Designing a minibinder against an ABM domain-containing protein

The target was an ABM domain-containing protein from a Chloroflexota bacterium. Its binding site spanned helices, strands and loops, mixing aromatic and aliphatic side chains with polar and charged ones.

Target sequence: MSTEEVGMYGTIMRAKLKEGQQDAFRRFAQEQGSPAEASGWVSSEFAVEDKDPSRIVGIIRFKDKESYVKNANAPRTNDSYNQMLKFFEAPPEWIDVTYVAFQGEPLKEYMTAGATLTS

The starting binder, a helical protein of 74 residues: GDEERFERNRRLRDEIHRLFVLLERRLADPQGTVAEAIELYRQMEAVEREMPPGSANARFARELRPEAAELIAQ

In silico complex, binder last:
């Protein structure tokens, strides 16, 4: 039974990389690190679609909508996103969501691995 | 409030990015014309005027305009 993190807010974003940009984007993303305004930030996960590795999916969680919006409006966050957009064939698809449930046990291992990105 | 600013900022950022990508495609197209590229550039200027001055998105748009002008001049 998990009672954590119900009511978190964020987005599931999808974007397609320009041809030949996969390695450059991966390096860019790893160098940018976590959000500049991390108050309320819970996690950021990025994946590639199984059938098309040029399509990325971002899954971003904050403790609530207010903290998400504050980070999204921060100048440094906008600067980072604007640099990232140059890799995409089109603007991302944004699916802003309230996360209504979490059930799982592997989160600690996943979060630790994500937190030690360089190792 | 903050939510309305967030939604407007995302919309304007997406629009100027879409216009820039379309401009790149028109310039790369052997059948594209300079007139089409200039029209897209004018639309980018119009979107930039809706952005708050000094905002991160206004800076992004200002960086894109010179790049677009250089691409057109090729």
């Amino acid at each position: 039974m998990s009672t954590e993190e119900v009511g978190m807010y964020g987005t599931i974003m999808r974007a397609k990389l320009k041809e030949g940009q996969q390695d450059a984007f991966r390096r860019f993303a790893q160098e940018q690190g976590s959000p500049a305004e991390a108050s309320g930030w819970v996690s950021s996960e990025f994946a590639v679609e199984d059938k098309d590795p040029s399509r990325i999916v971002g899954i971003i969680r904050f403790k609530d909508k207010e903290s998400y919006v504050k980070n999204a409006n921060a100048p440094r966050t906008n600067d980072s996103y604007n640099q990232m957009l140059k890799f995409f064939e089109a603007p991302p698809e944004w699916i802003d969501v309230t996360y209504v449930a979490f059930q799982g046990e592997p989160l600690k291992e996943y979060m630790t691995a994500g937190a030690t990105l360089t190792s | 409030g903050d939510e309305e600013r967030f939604e407007r900022n995302r919309r304007l950022r997406d629009e100027i990015h879409r216009l820039f990508v379309l401009l790149e495609r028109r310039l790369a197209d052997p059948q594209g014309t300079v007139a089409e590229a200039i029209e897209l550039y004018r639309q980018m200027e119009a979107v930039e005027r809706e952005m708050p001055p000094g905002s991160a998105n206004a800076r992004f748009a200002r960086e894109l305009r010179p790049e677009a002008a250089e691409l057109i001049a090729q």

The binder's first helix ran along the site, and its third met the target's Asn78, Asp79, Asn82 and Lys86. All structures and binding effects were computed, not measured, and could be mistaken. Each candidate was made from, and compared with, the reference, meaning the best design so far.

1. R10K and H17F changed two first-helix residues. Arg10 had hydrogen-bonded to target Tyr68, rested on Trp94 and formed a salt bridge with Asp96. His17 had lain against target Leu85, Ala90 and Pro91, bonding to the Leu85 backbone. Predicted affinity after these edits stood below that of the reference. No reliable bound structure emerged, and neither edit could be blamed alone.

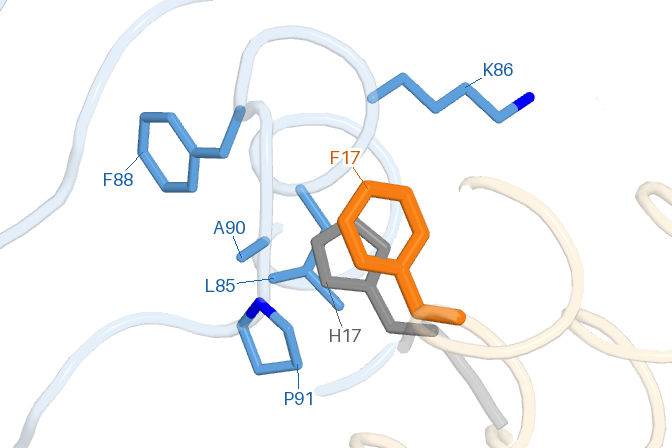
H17F beside target Leu85, Phe88, Ala90 and Pro91, with the old side chain gray, the new one orange and target residues blue. Here and below, any dashes link polar atoms that lie close in one sampled model; the text goes by what most predictions agree on, which may be fewer bonds.

2. R10F alone replaced the arginine that touched target Tyr68, Trp94 and Asp96. Due to this edit, the modelled interaction was undermined. The binder's placement became uncertain. Phenylalanine can pack against aromatic rings, but presumably could not replace arginine's pairing with aspartate.

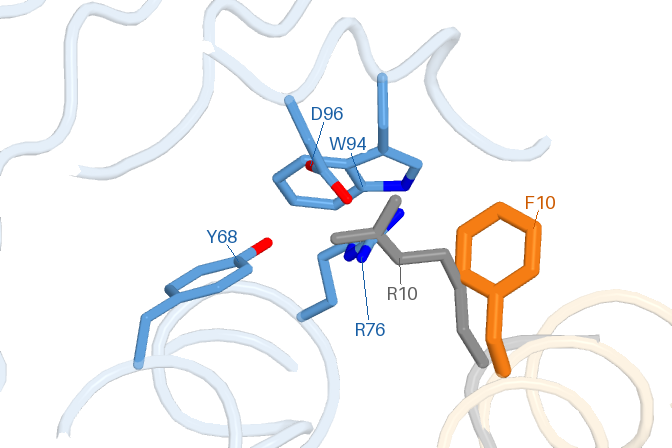
R10F beside target Tyr68, Arg76, Trp94 and Asp96.

3. E24L and E63M removed two acids: Glu24 in the first helix had paired with target Lys18, and Glu63 in the third had grazed target Gln83 and Lys86. The edits likely made the binder neither tighter nor looser, and were not kept. Leu24 found no lasting partner, while Met63 lay against target Lys86. With other contacts also shifting, gains and losses may have cancelled.

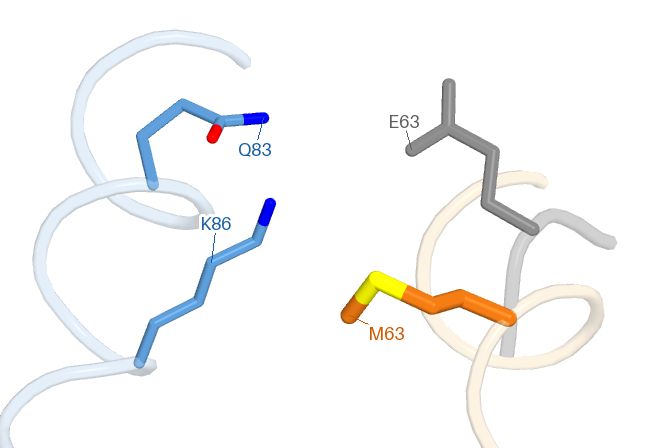
E63M near target Gln83 and Lys86.

4. R10L and R59Y replaced arginines that had formed salt bridges with target Asp96 and Asp79, respectively. The pair was predicted to reduce affinity greatly. The complex could not be modelled with confidence. Losing a charge pair from both contacting helices was a plausible cause.

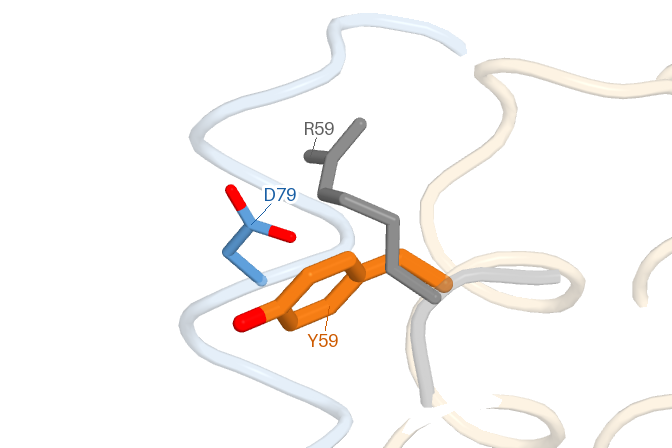
R59Y near target Asp79, overlaid on the reference pose.

5. R10E reversed the charge facing target Asp96, and A56P replaced a third-helix alanine resting on target Asn78. In the prediction, the edits appeared highly detrimental to binding. No dependable arrangement was found. Repulsion between acids, distortion of the helix by proline, or both could have been responsible.

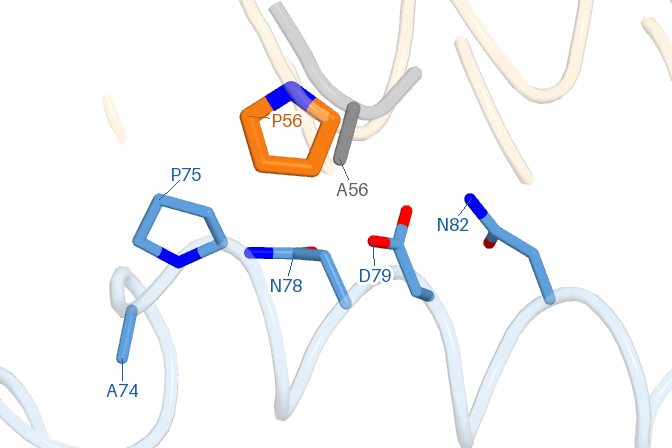
A56P near target Pro75, Asn78, Asp79 and Asn82, overlaid on the reference pose.

6. D2Y and E24Y put tyrosines toward opposite ends of the first helix. Asp2 had bonded through its backbone to target Asn73, and Glu24 had paired with target Lys18. The edits made for a much worse predicted binder. Its position was unresolved, so contacts offered no explanation.

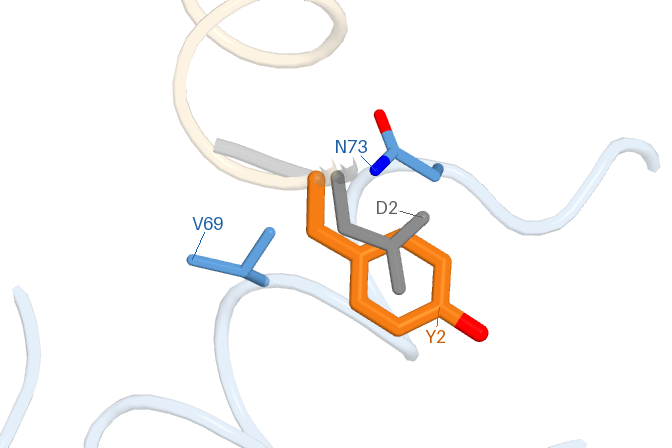
D2Y beside target Val69 and Asn73.

7. E7Y replaced a first-helix glutamate that had no stable target contact. Computed affinity stood above that of the reference, and this candidate took its place. Tyr7 brushed target Tyr9, Lys65 and Asp96. Binder Arg13 and Phe60 gained packing against target Asn82 and Leu85, respectively, while binder Arg10 lost its bond to target Tyr68. Adding a ring while removing an acid near target Asp96 may have helped.

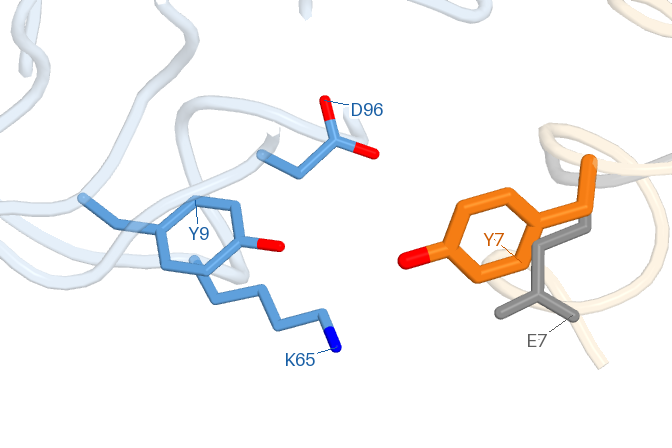
E7Y among target Tyr9, Lys65 and Asp96.

8. R18K exchanged the first-helix arginine lying on target Pro91 for another positive residue. The edit weakened the predicted interaction. The lysine still touched that proline, although binder Arg13 lost its packing against target Asn82. These small changes did not clearly explain the result.

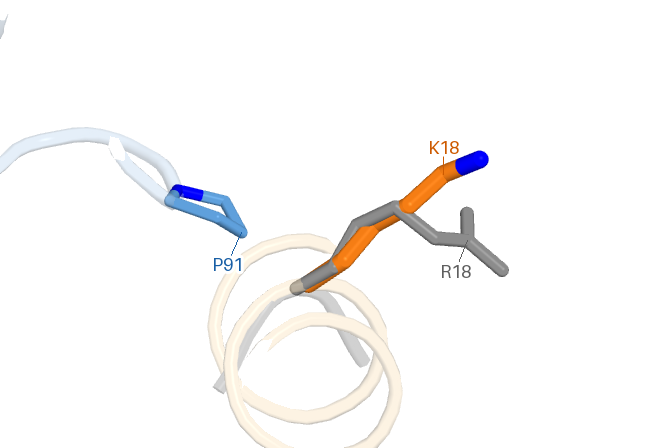
R18K beside target Pro91.

9. N57M replaced a third-helix asparagine that just reached target Asn82. The binder was expected to be neither tighter nor looser, and the reference stayed. Met57 only skimmed target Ala72, Asn73 and Asn78. Binder Tyr7 gained contacts while Asp2 and Arg13 lost some, perhaps an even trade.

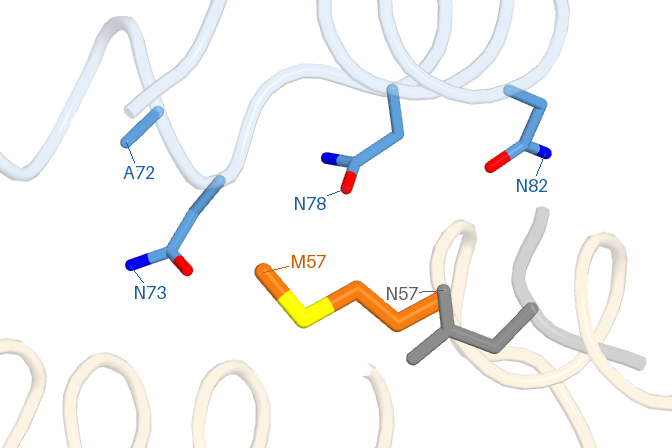
N57M near target Ala72, Asn73, Asn78 and Asn82.

10. E24D shortened the acid paired with target Lys18. It was predicted to reduce affinity. Asp24 made no persistent contact, probably for lack of reach. Candidate 3 had lost the same salt bridge without net cost, so either its second edit compensated or the bridge was not the whole explanation.

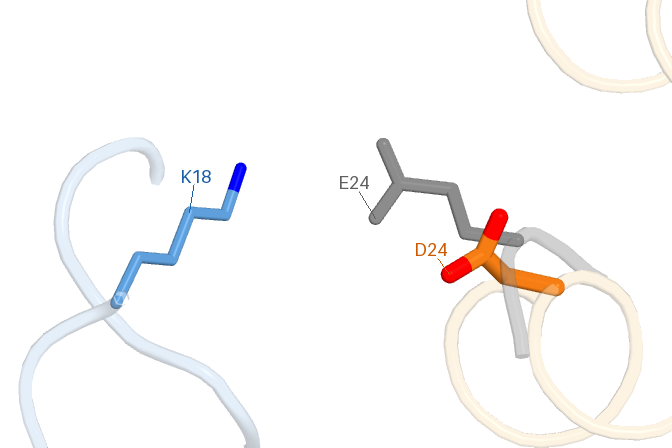
E24D near target Lys18.

11. R13M and F60Y altered both contacting helices. Arg13 had hydrogen-bonded to target Asn78 and lain against Tyr81, Asn82 and Leu85, while Phe60 had covered target Asn82, Leu85 and Lys86. The pair appeared very harmful to modelled binding. Met13 retained only target Asn82, and Tyr60 only target Asn82 and Lys86. The lost hydrogen bond and reduced packing probably mattered, though the edits were not separated.

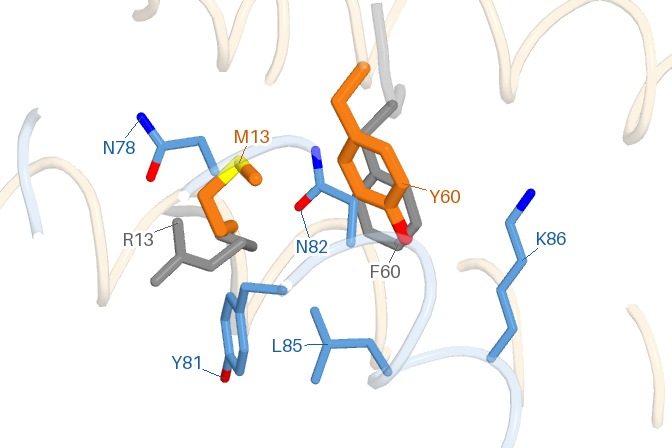
R13M and F60Y beside target Asn78, Tyr81, Asn82, Leu85 and Lys86.

12. H17W and N57Q enlarged two side chains. His17 had touched target Leu85, Phe88, Ala90 and Pro91, bonding to the Leu85 backbone, and Asn57 had grazed target Asn82. Together the edits made for a far better predicted binder, which became the reference. Trp17 spread over target Lys18, Leu85, Lys86, Ala90 and Pro91 and hydrogen-bonded to the backbones of Leu85 and Phe88. Gln57 bonded to target Asn78, and binder Tyr7 and Arg13 also gained hydrogen bonds. Tryptophan offers a broader ring while keeping an NH donor, and glutamine reaches farther than asparagine, so either or both could have contributed.

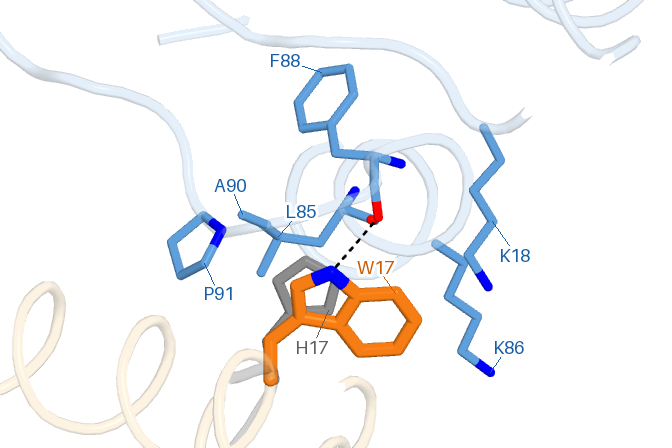
H17W among target Lys18, Leu85, Lys86, Phe88, Ala90 and Pro91.

13. R10P and D14L changed neighbouring turns of the first helix. Arg10 had engaged target Trp94 and Asp96, while Asp14 had touched target Pro91 and hydrogen-bonded to Trp94. Predicted affinity stood far below that of the reference. No trustworthy complex resulted. Neither new side chain could supply those polar contacts, and proline may also have disrupted the helix.

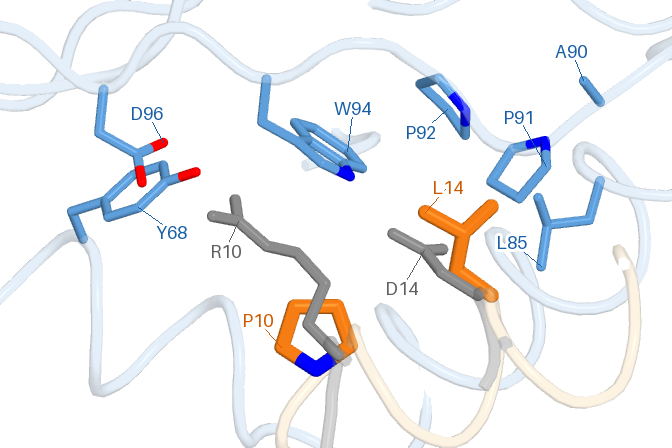
R10P and D14L near target Tyr68, Pro91, Trp94 and Asp96, overlaid on the reference pose.

14. D2A trimmed the residue whose backbone bonded to target Asn73. The computed interaction was essentially undisturbed, and the edit was not carried forward. Ala2 kept the same bond, suggesting that the acidic side chain was dispensable.

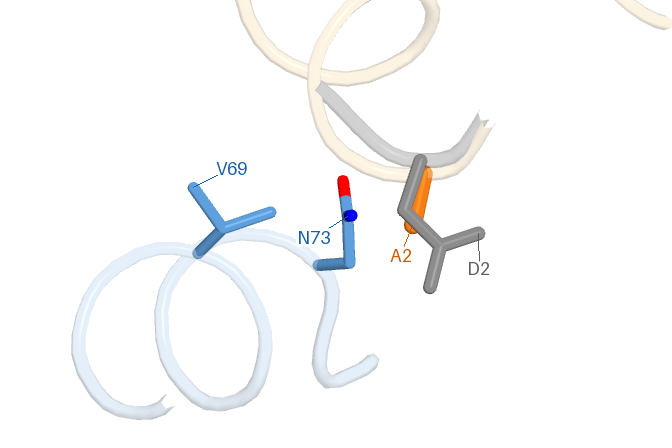
D2A beside target Val69 and Asn73.

15. R10Y replaced the arginine resting on target Trp94 and paired with Asp96. By prediction, it made a much looser binder. The binding mode was uncertain. As with phenylalanine, an uncharged ring seemed a poor substitute, even with a hydroxyl group.

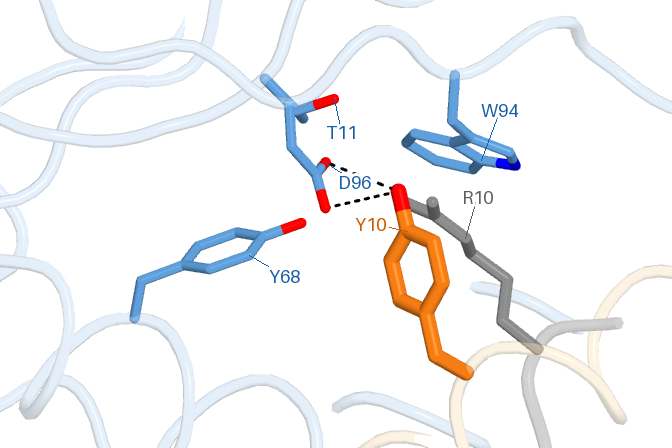
R10Y near target Thr11, Tyr68, Trp94 and Asp96.

16. M51L and R65L changed a binder loop residue and a third-helix residue, neither in regular contact with the target. They were predicted to enhance affinity, and both entered the reference. Neither leucine made steady contact, and salt bridges from binder Glu24 and Glu63 to target Lys18 and Lys86 disappeared. Contacts did not explain the gain, though an effect on the binder's own fold was possible.

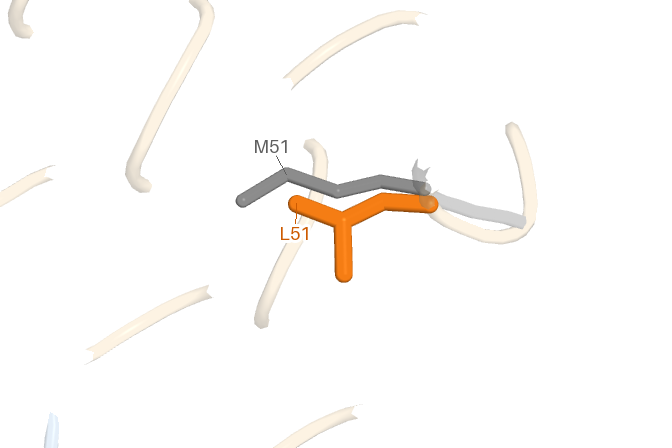
M51L, with no target residue close enough to be drawn.

17. R13E and A56V changed residues sharing target Asn78 and Asn82. Arg13 had hydrogen-bonded to both and packed against target Tyr81 and Leu85. Ala56 had touched the first asparagine and bonded through its backbone to the second. The edits appeared severely detrimental to predicted binding. The binder could not be placed reliably. Glutamate lacks arginine's hydrogen-bond donors, and branched valine may have crowded a close approach.

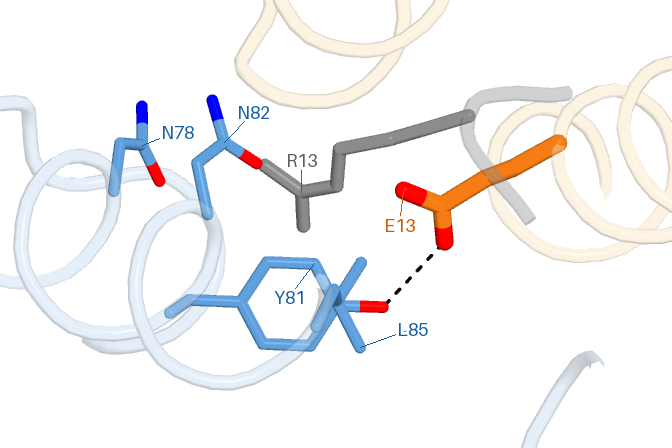
R13E beside target Asn78, Tyr81, Asn82 and Leu85.

Candidate 16 was the best design overall, carrying E7Y, H17W, M51L, N57Q and R65L. It was predicted to bind far better than the start, with a confidently modelled interface.

Final sequence: GDEERFYRNRRLRDEIWRLFVLLERRLADPQGTVAEAIELYRQMEAVERELPPGSAQARFARELLPEAAELIAQ

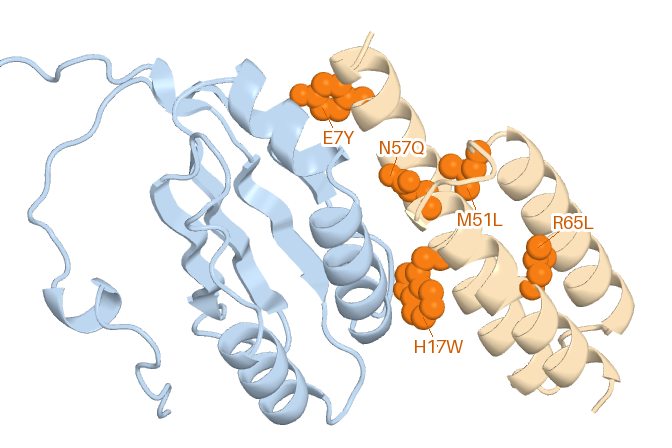
The final complex, with the target pale blue, the binder pale orange and side chains that differ from the start as orange spheres.

The predictions favored a first helix with arginine at position 10, against target Trp94 and Asp96. They also favored tyrosine at 7, by target Tyr9 and Lys65, and tryptophan at 17, across the target's Leu85 to Pro91 stretch, although that tryptophan was tested only alongside glutamine at 57. Binder Arg13, Asp14 and Gln57 supplied hydrogen bonds, Phe6 and Phe60 supplied aromatic packing, and small Ala56 sat against target Asn78. Leucines at binder positions 51 and 65 helped as a pair, while position 2 tolerated alanine.

The predictions argued most consistently against replacing binder Arg10. They also disfavored shortening binder Arg18 or Glu24 and, on the evidence of paired edits only, removing Arg13 or putting proline into the contacting helices.